# Fitting a nanobody to an acidic patch on a proline-tRNA ligase domain

A surface crowded with glutamate and aspartate is awkward to bind. Carboxylates are well hydrated, so a binder that covers them has to make up for the water it displaces while still finding something to pack against. That is the problem at this helix-and-loop site on a bacterial proline-tRNA ligase class II C-terminal domain-containing protein.

Target sequence: MPERLDAFQAQLLEDAIARREQNSYRGVETIGELAEILDGSGGYVYTGWSGDPAVEERIKEETKGTLRCIPGEEFRSAEAPTKCIGGEGDATMEVVWARAY

Starting nanobody: DVQLVESGGGLVNPGGSLRLSCAASGRTVSSNAMGWFRQAPGKEREFVVAILVRGYTGDAVSLEGRFTISRDNAKNTVYLQINSLRPEDTAVYYCASASPQRRYGASKEEAYAYWGQGTLVTVSS

Here is the predicted structure of the unmutated complex.
């Protein structure tokens, strides 16, 4: 019984991950594209970020997107972004943007 | 059945301009992100410029704004305007259309499921 419950729970997790990935965009490098994604389908947008709060504020003002998280290792992009979103400086981390609503 | 057919390539002088066309069939250029890539001899294929569904356009910063994408929805065609041509712009230029399940930024080849055969642009030295 425990093994069947674990398999059922694993399937539920895989289904949730698949639904999240259907709404995830990776390798996004410009604030304009971030804005178009959030204005259209919405979802979770993975970008590089320098950690500069000015970039975070600009994204909020221009796209209404907010920083949601630093993705855990199982969700990080296969190729780490090297530039901060908007192209101004190096990325020190990968982060996820979305609208809070 | 999706086809993308590039045209307009050829030999041009430095400083000149050229307009490439990409006629699409089986896919609507206004409903899918469209991009231009190029591959110079001995180099990896690189992003040039893209136009997204809602009209945002973004180009490779290294190209200094010399490359402009536009689209004509009535003709189901995208265009690449190349200005101030330089010898290093010599390459095969490819048109591409995004996957219906696009999950990558438009500057990434992974965003694109359909590719044309390419058109050669040669800038004399």
């Amino acid at each position: 019984m425990p093994e069947r419950l674990d398999a059922f729970q694993a399937q539920l997790l895989e289904d949730a991950i698949a639904r999240r990935e259907q709404n995830s965009y990776r390798g996004v490098e410009t604030i304009g594209e971030l804005a178009e994604i959030l204005d259209g389908s919405g979802g979770y947008v993975y970008t590089g970020w320098s950690g500069d709060p000015a970039v975070e504020e600009r994204i909020k003002e221009e796209t209404k997107g907010t920083l949601r998280c630093i993705p855990g290792e199982e969700f990080r992009s296969a190729e780490a972004p090297t530039k901060c979103i908007g192209g101004e400086g190096d990325a020190t981390m990968e982060v996820v943007w979305a609208r809070a609503y | 059945d999706v086809q993308l057919v590039e045209s307009g390539g050829g030999l041009v002088n430095p400083g000149g301009s050229l307009r490439l066309s990409c006629a699409a069939s089986g896919r609507t250029v206004s409903s899918n992100a469209m991009g231009w890539f190029r591959q110079a001899p001995g180099k990896e294929r690189e992003f040039v410029v893209a136009i997204l569904v809602r009209g945002y356009t973004g180009d490779a910063v290294s190209l200094e704004g010399r490359f402009t994408i536009s689209r004509d929805n009535a003709k189901n065609t995208v265009y690449l305007q190349i200005n101030s041509l330089r010898p290093e712009d010599t390459a095969v230029y490819y048109c591409a259309s995004a996957s219906p399940q696009r999950r990558y930024g438009a500057s990434k080849e992974e965003a694109y499921a359909y590719w044309g055969q390419g058109t050669l642009v040669t800038v004399s030295s």

Nothing here is measured: the structures are predictions, and each gain or loss in binding reflects how the predicting model rates that variant's interface. Residues are numbered sequentially along each chain, without an antibody numbering scheme.

In the starting model, the binder's CDR2 lies against a target helix. Leu52 rests on the target's Glu33 and Glu36, the backbones of Val53 and Arg54 hydrogen-bond to that same Glu36, and Tyr56 reaches target Thr30 and Gly32. CDR3 follows the neighboring target loop, pairing with the backbone of Arg26, while the binder's Arg102 and Lys108 form salt bridges to target Glu33 and Glu29, respectively. Each change is made to the working design, meaning the best so far, which at first is this starting nanobody.

## 1. Tyrosine 104 to aspartate

Changing tyrosine 104 to aspartate in CDR3 is predicted to be strongly deleterious. The tyrosine lies against target Arg26, and without it the model cannot place the binder reliably. Aspartate might look like a natural partner for arginine, but it probably sacrifices packing surface while bringing negative charge to an already acidic site.

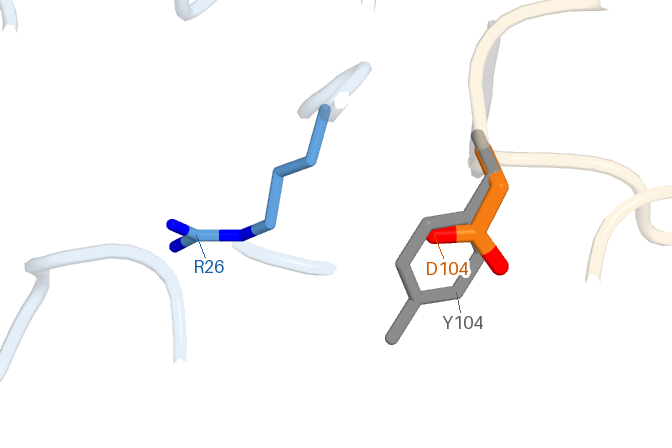
Tyrosine 104 to aspartate beside target Arg26, with the old side chain in gray, the new one in orange and target residues in blue. Here and below, any dashes link polar atoms that lie close in one sampled model; the description keeps to bonds found in a majority of the models.

## 2. Tyrosine 56 to glycine

The calculation heavily disfavors tyrosine 56 to glycine in CDR2. This removes the side chain that hydrogen-bonds to target Thr30 and covers Gly32, and no dependable binding mode emerges. A glycine in a target helix leaves an exposed patch of backbone, which a flat ring plausibly suits.

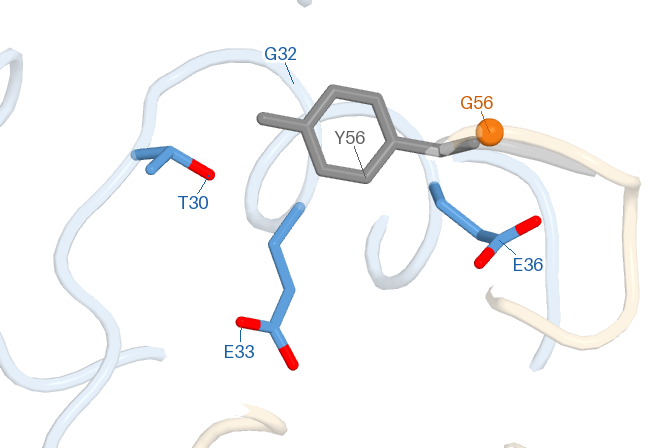
Tyrosine 56 to glycine, overlaid on the earlier pose, with target Thr30, Gly32, Glu33 and Glu36.

## 3. Tyrosine 56 to leucine

Taking tyrosine 56 to leucine also underperforms in silico, though less severely. Leucine retains some nonpolar bulk but cannot replace the hydrogen bond to target Thr30. The docking is uncertain, so it is only an inference that bulk recovers part of what tyrosine provides.

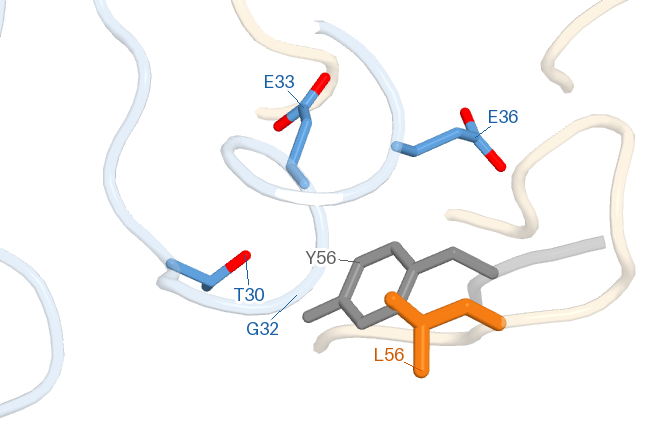
Tyrosine 56 to leucine near target Thr30, Gly32, Glu33 and Glu36.

## 4. Serine 107 to alanine

With serine 107 to alanine in CDR3, the design is far inferior by the score. The serine hydroxyl hydrogen-bonds to target Glu29, and removing that single oxygen leaves no convincing complex. The likely lesson is that this carboxylate needs a polar partner here, which a methyl group cannot be.

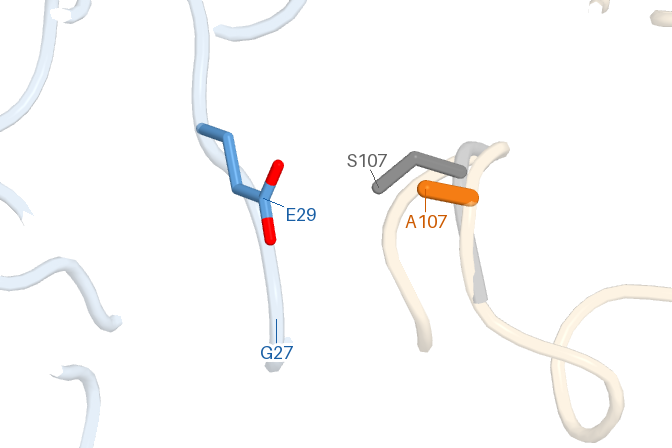
Serine 107 to alanine beside target Gly27 and Glu29.

## 5. Tyrosine 104 to alanine

Tyrosine 104 to alanine is strongly disfavored by the calculation. The ring that meets target Arg26 is gone, and the binder's placement becomes doubtful. Since alanine is uncharged, repulsion is unlikely to be the whole story for aspartate in design 1. Lost bulk would account for both.

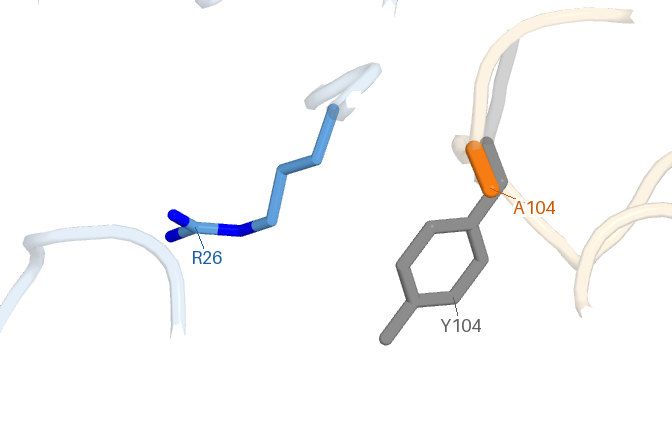
Tyrosine 104 to alanine, superimposed on the earlier pose, with target Arg26.

## 6. Leucine 52 to valine, arginine 103 to phenylalanine

Combining leucine 52 to valine in CDR2 with arginine 103 to phenylalanine in CDR3 underperforms badly in silico. In the working design, Leu52 covers target Glu33 and Glu36, while Arg103 leans on target Gln22 and pairs with the Arg26 backbone. Valine may be too short, or phenylalanine too rigid, but with two changes and no trustworthy pose the cause stays open.

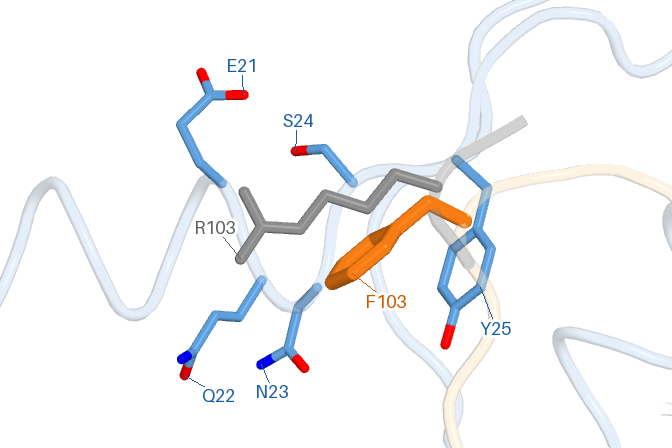
Arginine 103 to phenylalanine near target Glu21, Gln22, Asn23, Ser24 and Tyr25.

## 7. Leucine 52 to isoleucine, arginine 103 to lysine

The pairing of leucine 52 to isoleucine and arginine 103 to lysine is predicted to be deleterious. Ile52 still sits on target Glu33 and Glu36. Lys103 keeps the backbone pairing with target Arg26, hydrogen-bonds to the Gln22 backbone and lies against Tyr25. These reasonable-looking contacts do not explain the decline.

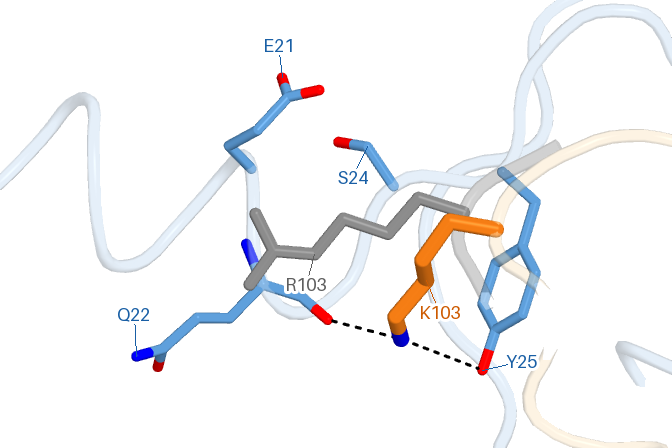
Arginine 103 to lysine with target Glu21, Gln22, Ser24 and Tyr25.

## 8. Glycine 55 to histidine, glycine 105 to asparagine

Changing glycine 55 to histidine in CDR2 and glycine 105 to asparagine in CDR3 gives a design that is inferior by the score. Gly55 only grazes target Glu36, whereas Gly105 bonds backbone to backbone with target Arg26. The variant has no well-defined placement. Glycine permits tight approaches and unusual backbone angles, so either new side chain could be disturbing its loop.

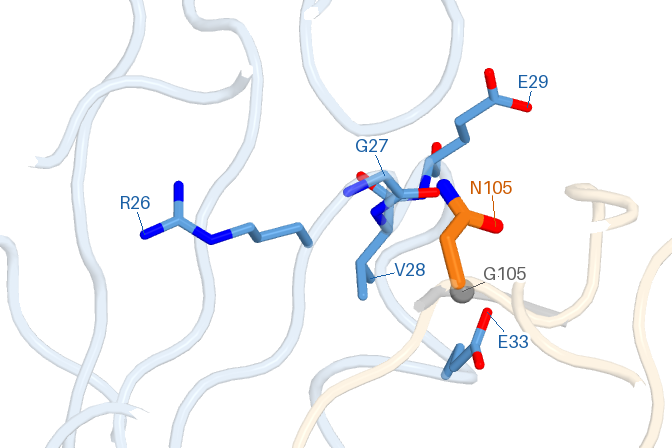
Glycine 105 to asparagine, overlaid on the earlier pose, with target Arg26, Gly27, Val28, Glu29 and Glu33.

## 9. Tyrosine 56 to arginine, glycine 105 to arginine

Together, tyrosine 56 to arginine and glycine 105 to arginine are predicted to be highly deleterious. They replace the ring over target Gly32 and the compact residue paired with target Arg26, and the model no longer settles on a complex. Extra positive charge seems unable to make up for a poorer fit, even on an acidic surface.

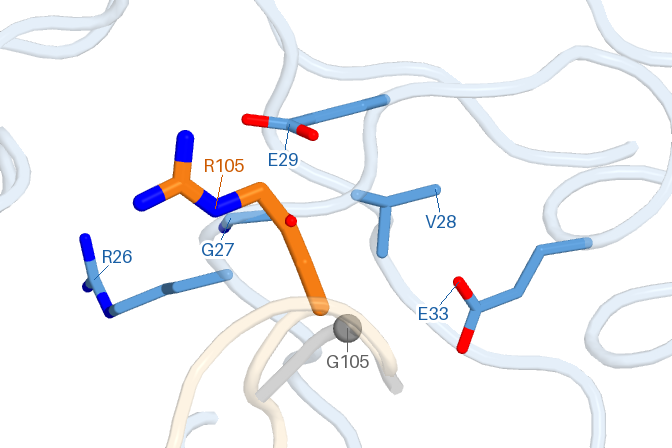
Glycine 105 to arginine, placed on the earlier pose, with target Arg26, Gly27, Val28, Glu29 and Glu33.

## 10. Tyrosine 56 to leucine, tyrosine 104 to arginine

Tyrosine 56 to leucine combined with tyrosine 104 to arginine is sharply disfavored by the calculation. The rings facing target Gly32 and Arg26 are both lost, and the pose is unreliable. The drop exceeds that for Leu56 alone, suggesting that Arg104 adds a penalty, perhaps through repulsion from target Arg26. The starting nanobody remains the working design.

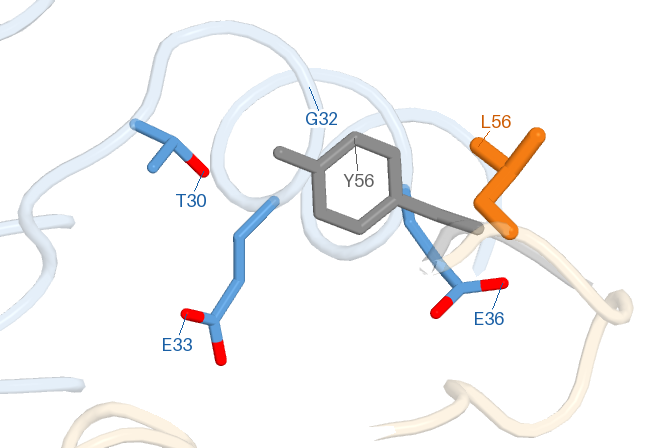
Tyrosine 56 to leucine, overlaid on the earlier pose, with target Thr30, Gly32, Glu33 and Glu36.

## 11. Leucine 52 to phenylalanine, arginine 103 to leucine

Combining leucine 52 to phenylalanine with arginine 103 to leucine is predicted to be strongly beneficial. Phe52 spans target Gly32 as well as Glu33 and Glu36. Nearby, the binder's Arg54 gains contact with target Gly40, and its Tyr56 now meets target Ala35 and hydrogen-bonds to Asp39.

CDR3 gives up some contacts. Leu103 has no consistent partner, Gly105 loses its backbone bond to target Arg26, and Lys108 leaves target Gly27. A better seating of CDR2 on the helix may outweigh those losses, although this design cannot separate the two changes. Both carry forward into the working design.

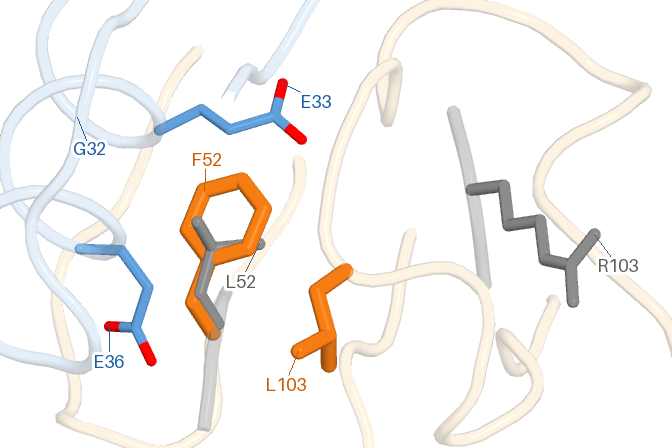
Leucine 52 to phenylalanine and arginine 103 to leucine, with the old binder laid onto the new pose beside target Gly32, Glu33 and Glu36.

## 12. Tyrosine 104 to isoleucine

Tyrosine 104 to isoleucine outperforms the new working design in silico. The tyrosine by now rests on target Tyr25 and Arg26, whereas isoleucine only brushes Arg26 and Glu33. However, the neighboring Leu103 settles against target Gln22 and Tyr25 and pairs with the Arg26 backbone. In exchange, Phe52 loses touch with target Gly32, and Gly105 drops a backbone hydrogen bond to target Glu33.

Isoleucine's branched, nonpolar bulk may shape the loop in a way that alanine and aspartate cannot, though those changes are tested only in the starting nanobody. Ile104 joins the working design.

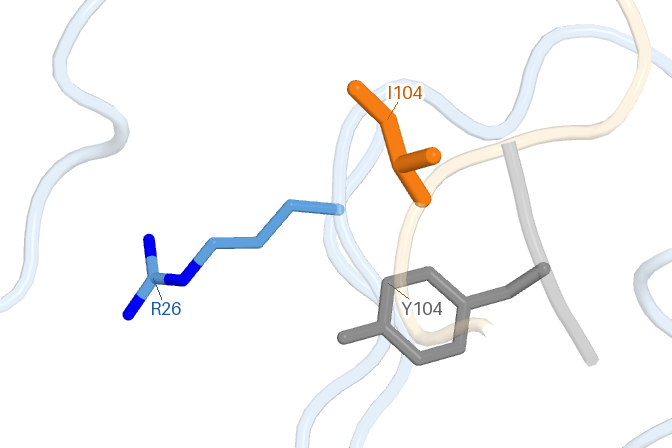
Tyrosine 104 to isoleucine near target Arg26, with the old binder laid onto the new pose.

## 13. Phenylalanine 52 to tryptophan

Phenylalanine 52 to tryptophan is disfavored by the calculation. Tryptophan keeps the packing on target Glu33 and Glu36, reaches Gly32 and adds a hydrogen bond to Glu33, so the contacts do not account for the loss. The larger ring may simply be harder to accommodate.

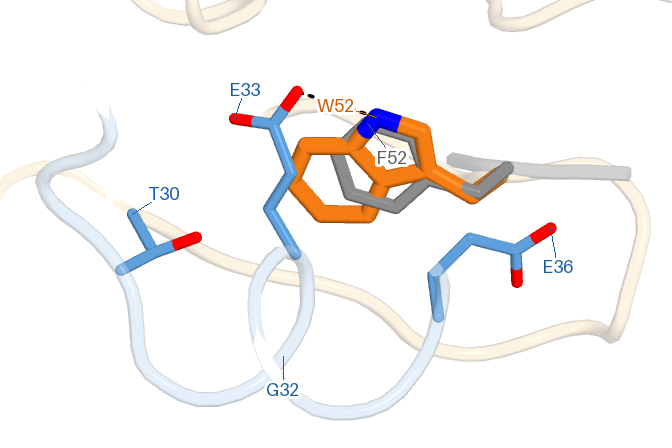
Phenylalanine 52 to tryptophan against target Thr30, Gly32, Glu33 and Glu36.

## 14. Leucine 103 to glutamate

Changing leucine 103 to glutamate is predicted to be deleterious. The backbone bond to target Arg26 survives, but the packing against Gln22 and Tyr25 disappears. A carboxylate probably prefers water to this surface, particularly with target Glu21 nearby.

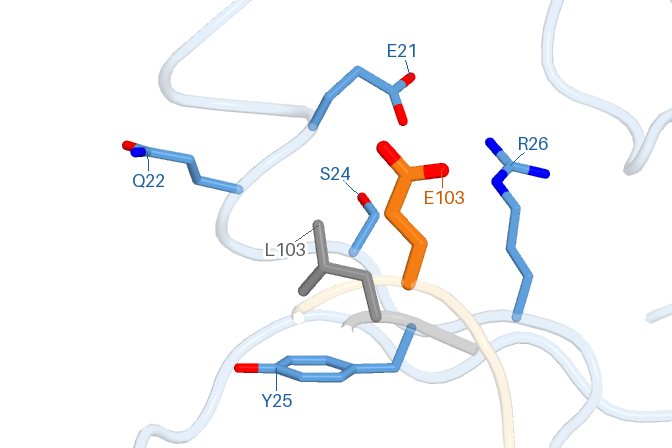
Leucine 103 to glutamate with target Glu21, Gln22, Ser24, Tyr25 and Arg26.

## 15. Tyrosine 56 to isoleucine

The design with tyrosine 56 to isoleucine is far inferior by the score. Isoleucine still touches target Gly32, Ala35 and Glu36, but loses both the packing and the hydrogen bond at Asp39. The binder's Arg54 also loses its salt bridge to target Glu36. As in design 3, nonpolar bulk appears to be no substitute for a long ring with a polar tip.

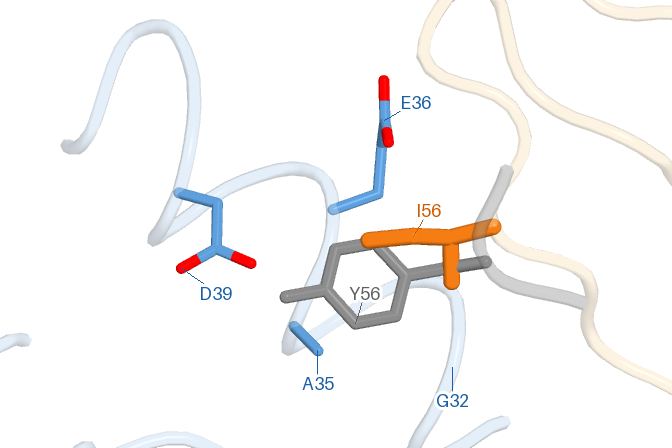
Tyrosine 56 to isoleucine along target Gly32, Ala35, Glu36 and Asp39.

## 16. Leucine 103 to arginine

Reverting leucine 103 to arginine is predicted to be neutral. Arginine retains the contact with target Tyr25 and the backbone pairing with Arg26, and it hydrogen-bonds to Tyr25 and the Gln22 backbone. Leucine is therefore dispensable in this setting, which points indirectly to Phe52 as the useful change in design 11. The working design keeps Leu103.

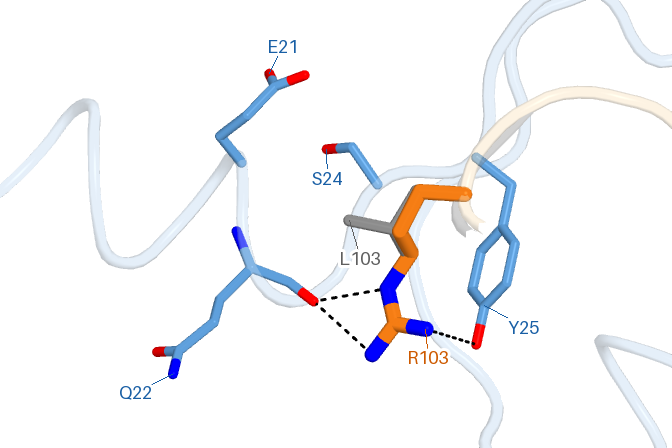
Leucine 103 to arginine near target Glu21, Gln22, Ser24 and Tyr25.

## 17. Phenylalanine 52 to leucine, threonine 57 to isoleucine

Phenylalanine 52 to leucine with threonine 57 to isoleucine, both in CDR2, underperforms by a wide margin in silico. Leu52 still contacts target Glu33 and Glu36, and binder residue 57 only skims target Gly32 either way. The binder's Arg54, however, trades its salt bridge to target Glu36 for a hydrogen bond to the Asp39 backbone. This fits a role for Phe52 in positioning CDR2, but Ile57 could share the blame.

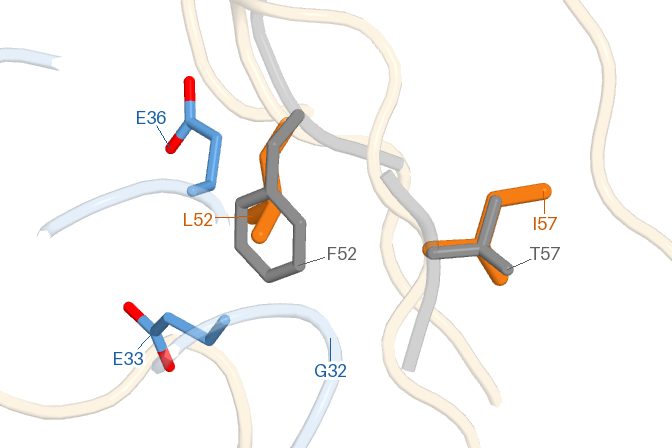
Phenylalanine 52 to leucine and threonine 57 to isoleucine, with target Gly32, Glu33 and Glu36.

## 18. Leucine 103 to methionine

Leucine 103 to methionine is neither favored nor disfavored by the calculation. Methionine preserves the contacts with target Gln22, Tyr25 and Arg26 and extends to Asn23 and Ser24. The wider footprint brings no predicted gain, possibly because ordering a flexible side chain has its own cost, and Leu103 stays.

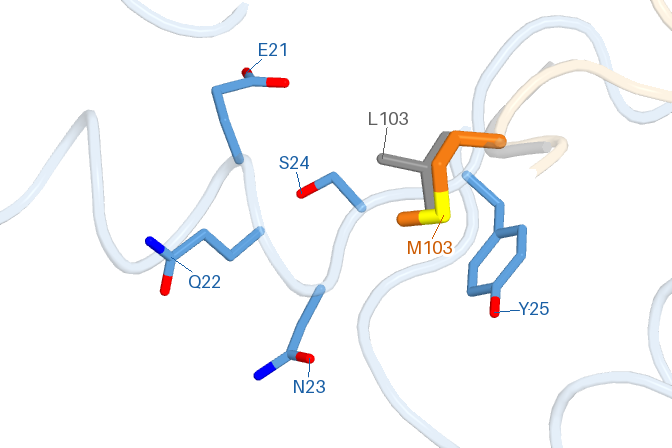
Leucine 103 to methionine beside target Glu21, Gln22, Asn23, Ser24 and Tyr25.

## What this target wants from a binder

The best overall is design 12, which carries Phe52, Leu103 and Ile104. It is far superior to the starting nanobody by the score, and its interface is predicted with confidence.

Final sequence: DVQLVESGGGLVNPGGSLRLSCAASGRTVSSNAMGWFRQAPGKEREFVVAIFVRGYTGDAVSLEGRFTISRDNAKNTVYLQINSLRPEDTAVYYCASASPQRLIGASKEEAYAYWGQGTLVTVSS

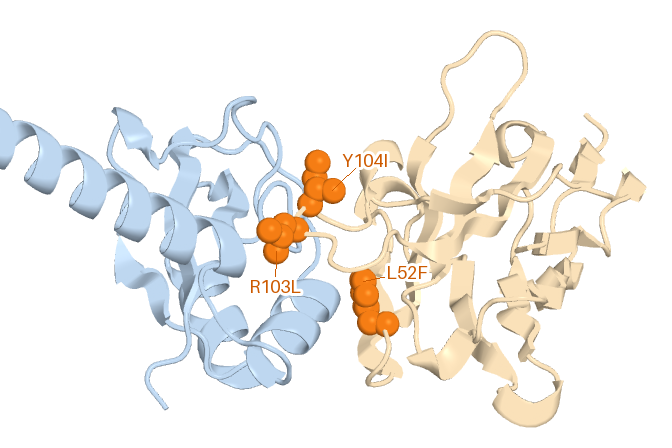
The whole final complex, with the target in pale blue, the binder in pale orange and the side chains that differ from the start as orange spheres.

On the target helix, the predictions favor aromatic side chains supported by polar contacts. Binder position 52 does best with phenylalanine lying over target Glu33 and Glu36. Position 56 calls for tyrosine, which runs from target Gly32 to a hydrogen bond with Asp39. Between them, the binder's Val53 and Arg54 hold target Glu36 through backbone hydrogen bonds and the arginine's salt bridge. From the binder's framework, Val61 adds packing against target Gly87 and Glu88.

In CDR3, the favored design gives the target's carboxylates specific partners: Arg102 and the Ala106 backbone for Glu33, and Ser107 and Lys108 for Glu29. Of these, only Ser107 is tested directly, and its hydroxyl appears important. Binder residues 103 and 105 pair with the backbone of target Arg26. Leucine, methionine and arginine serve about equally at 103, and glycine is the safest choice at 105, although it is never changed alone. Position 104 seems to need a sizable hydrophobic residue, with isoleucine preferred once Phe52 and Leu103 are present.

The predictions argue against acidic residues at binder positions 103 and 104, alanine at 104, tryptophan at 52, and giving up Tyr56 or Ser107. They reward neither added positive charge nor additional contacts for their own sake, and favor side chains that fit the surface while leaving the covered carboxylates with polar partners.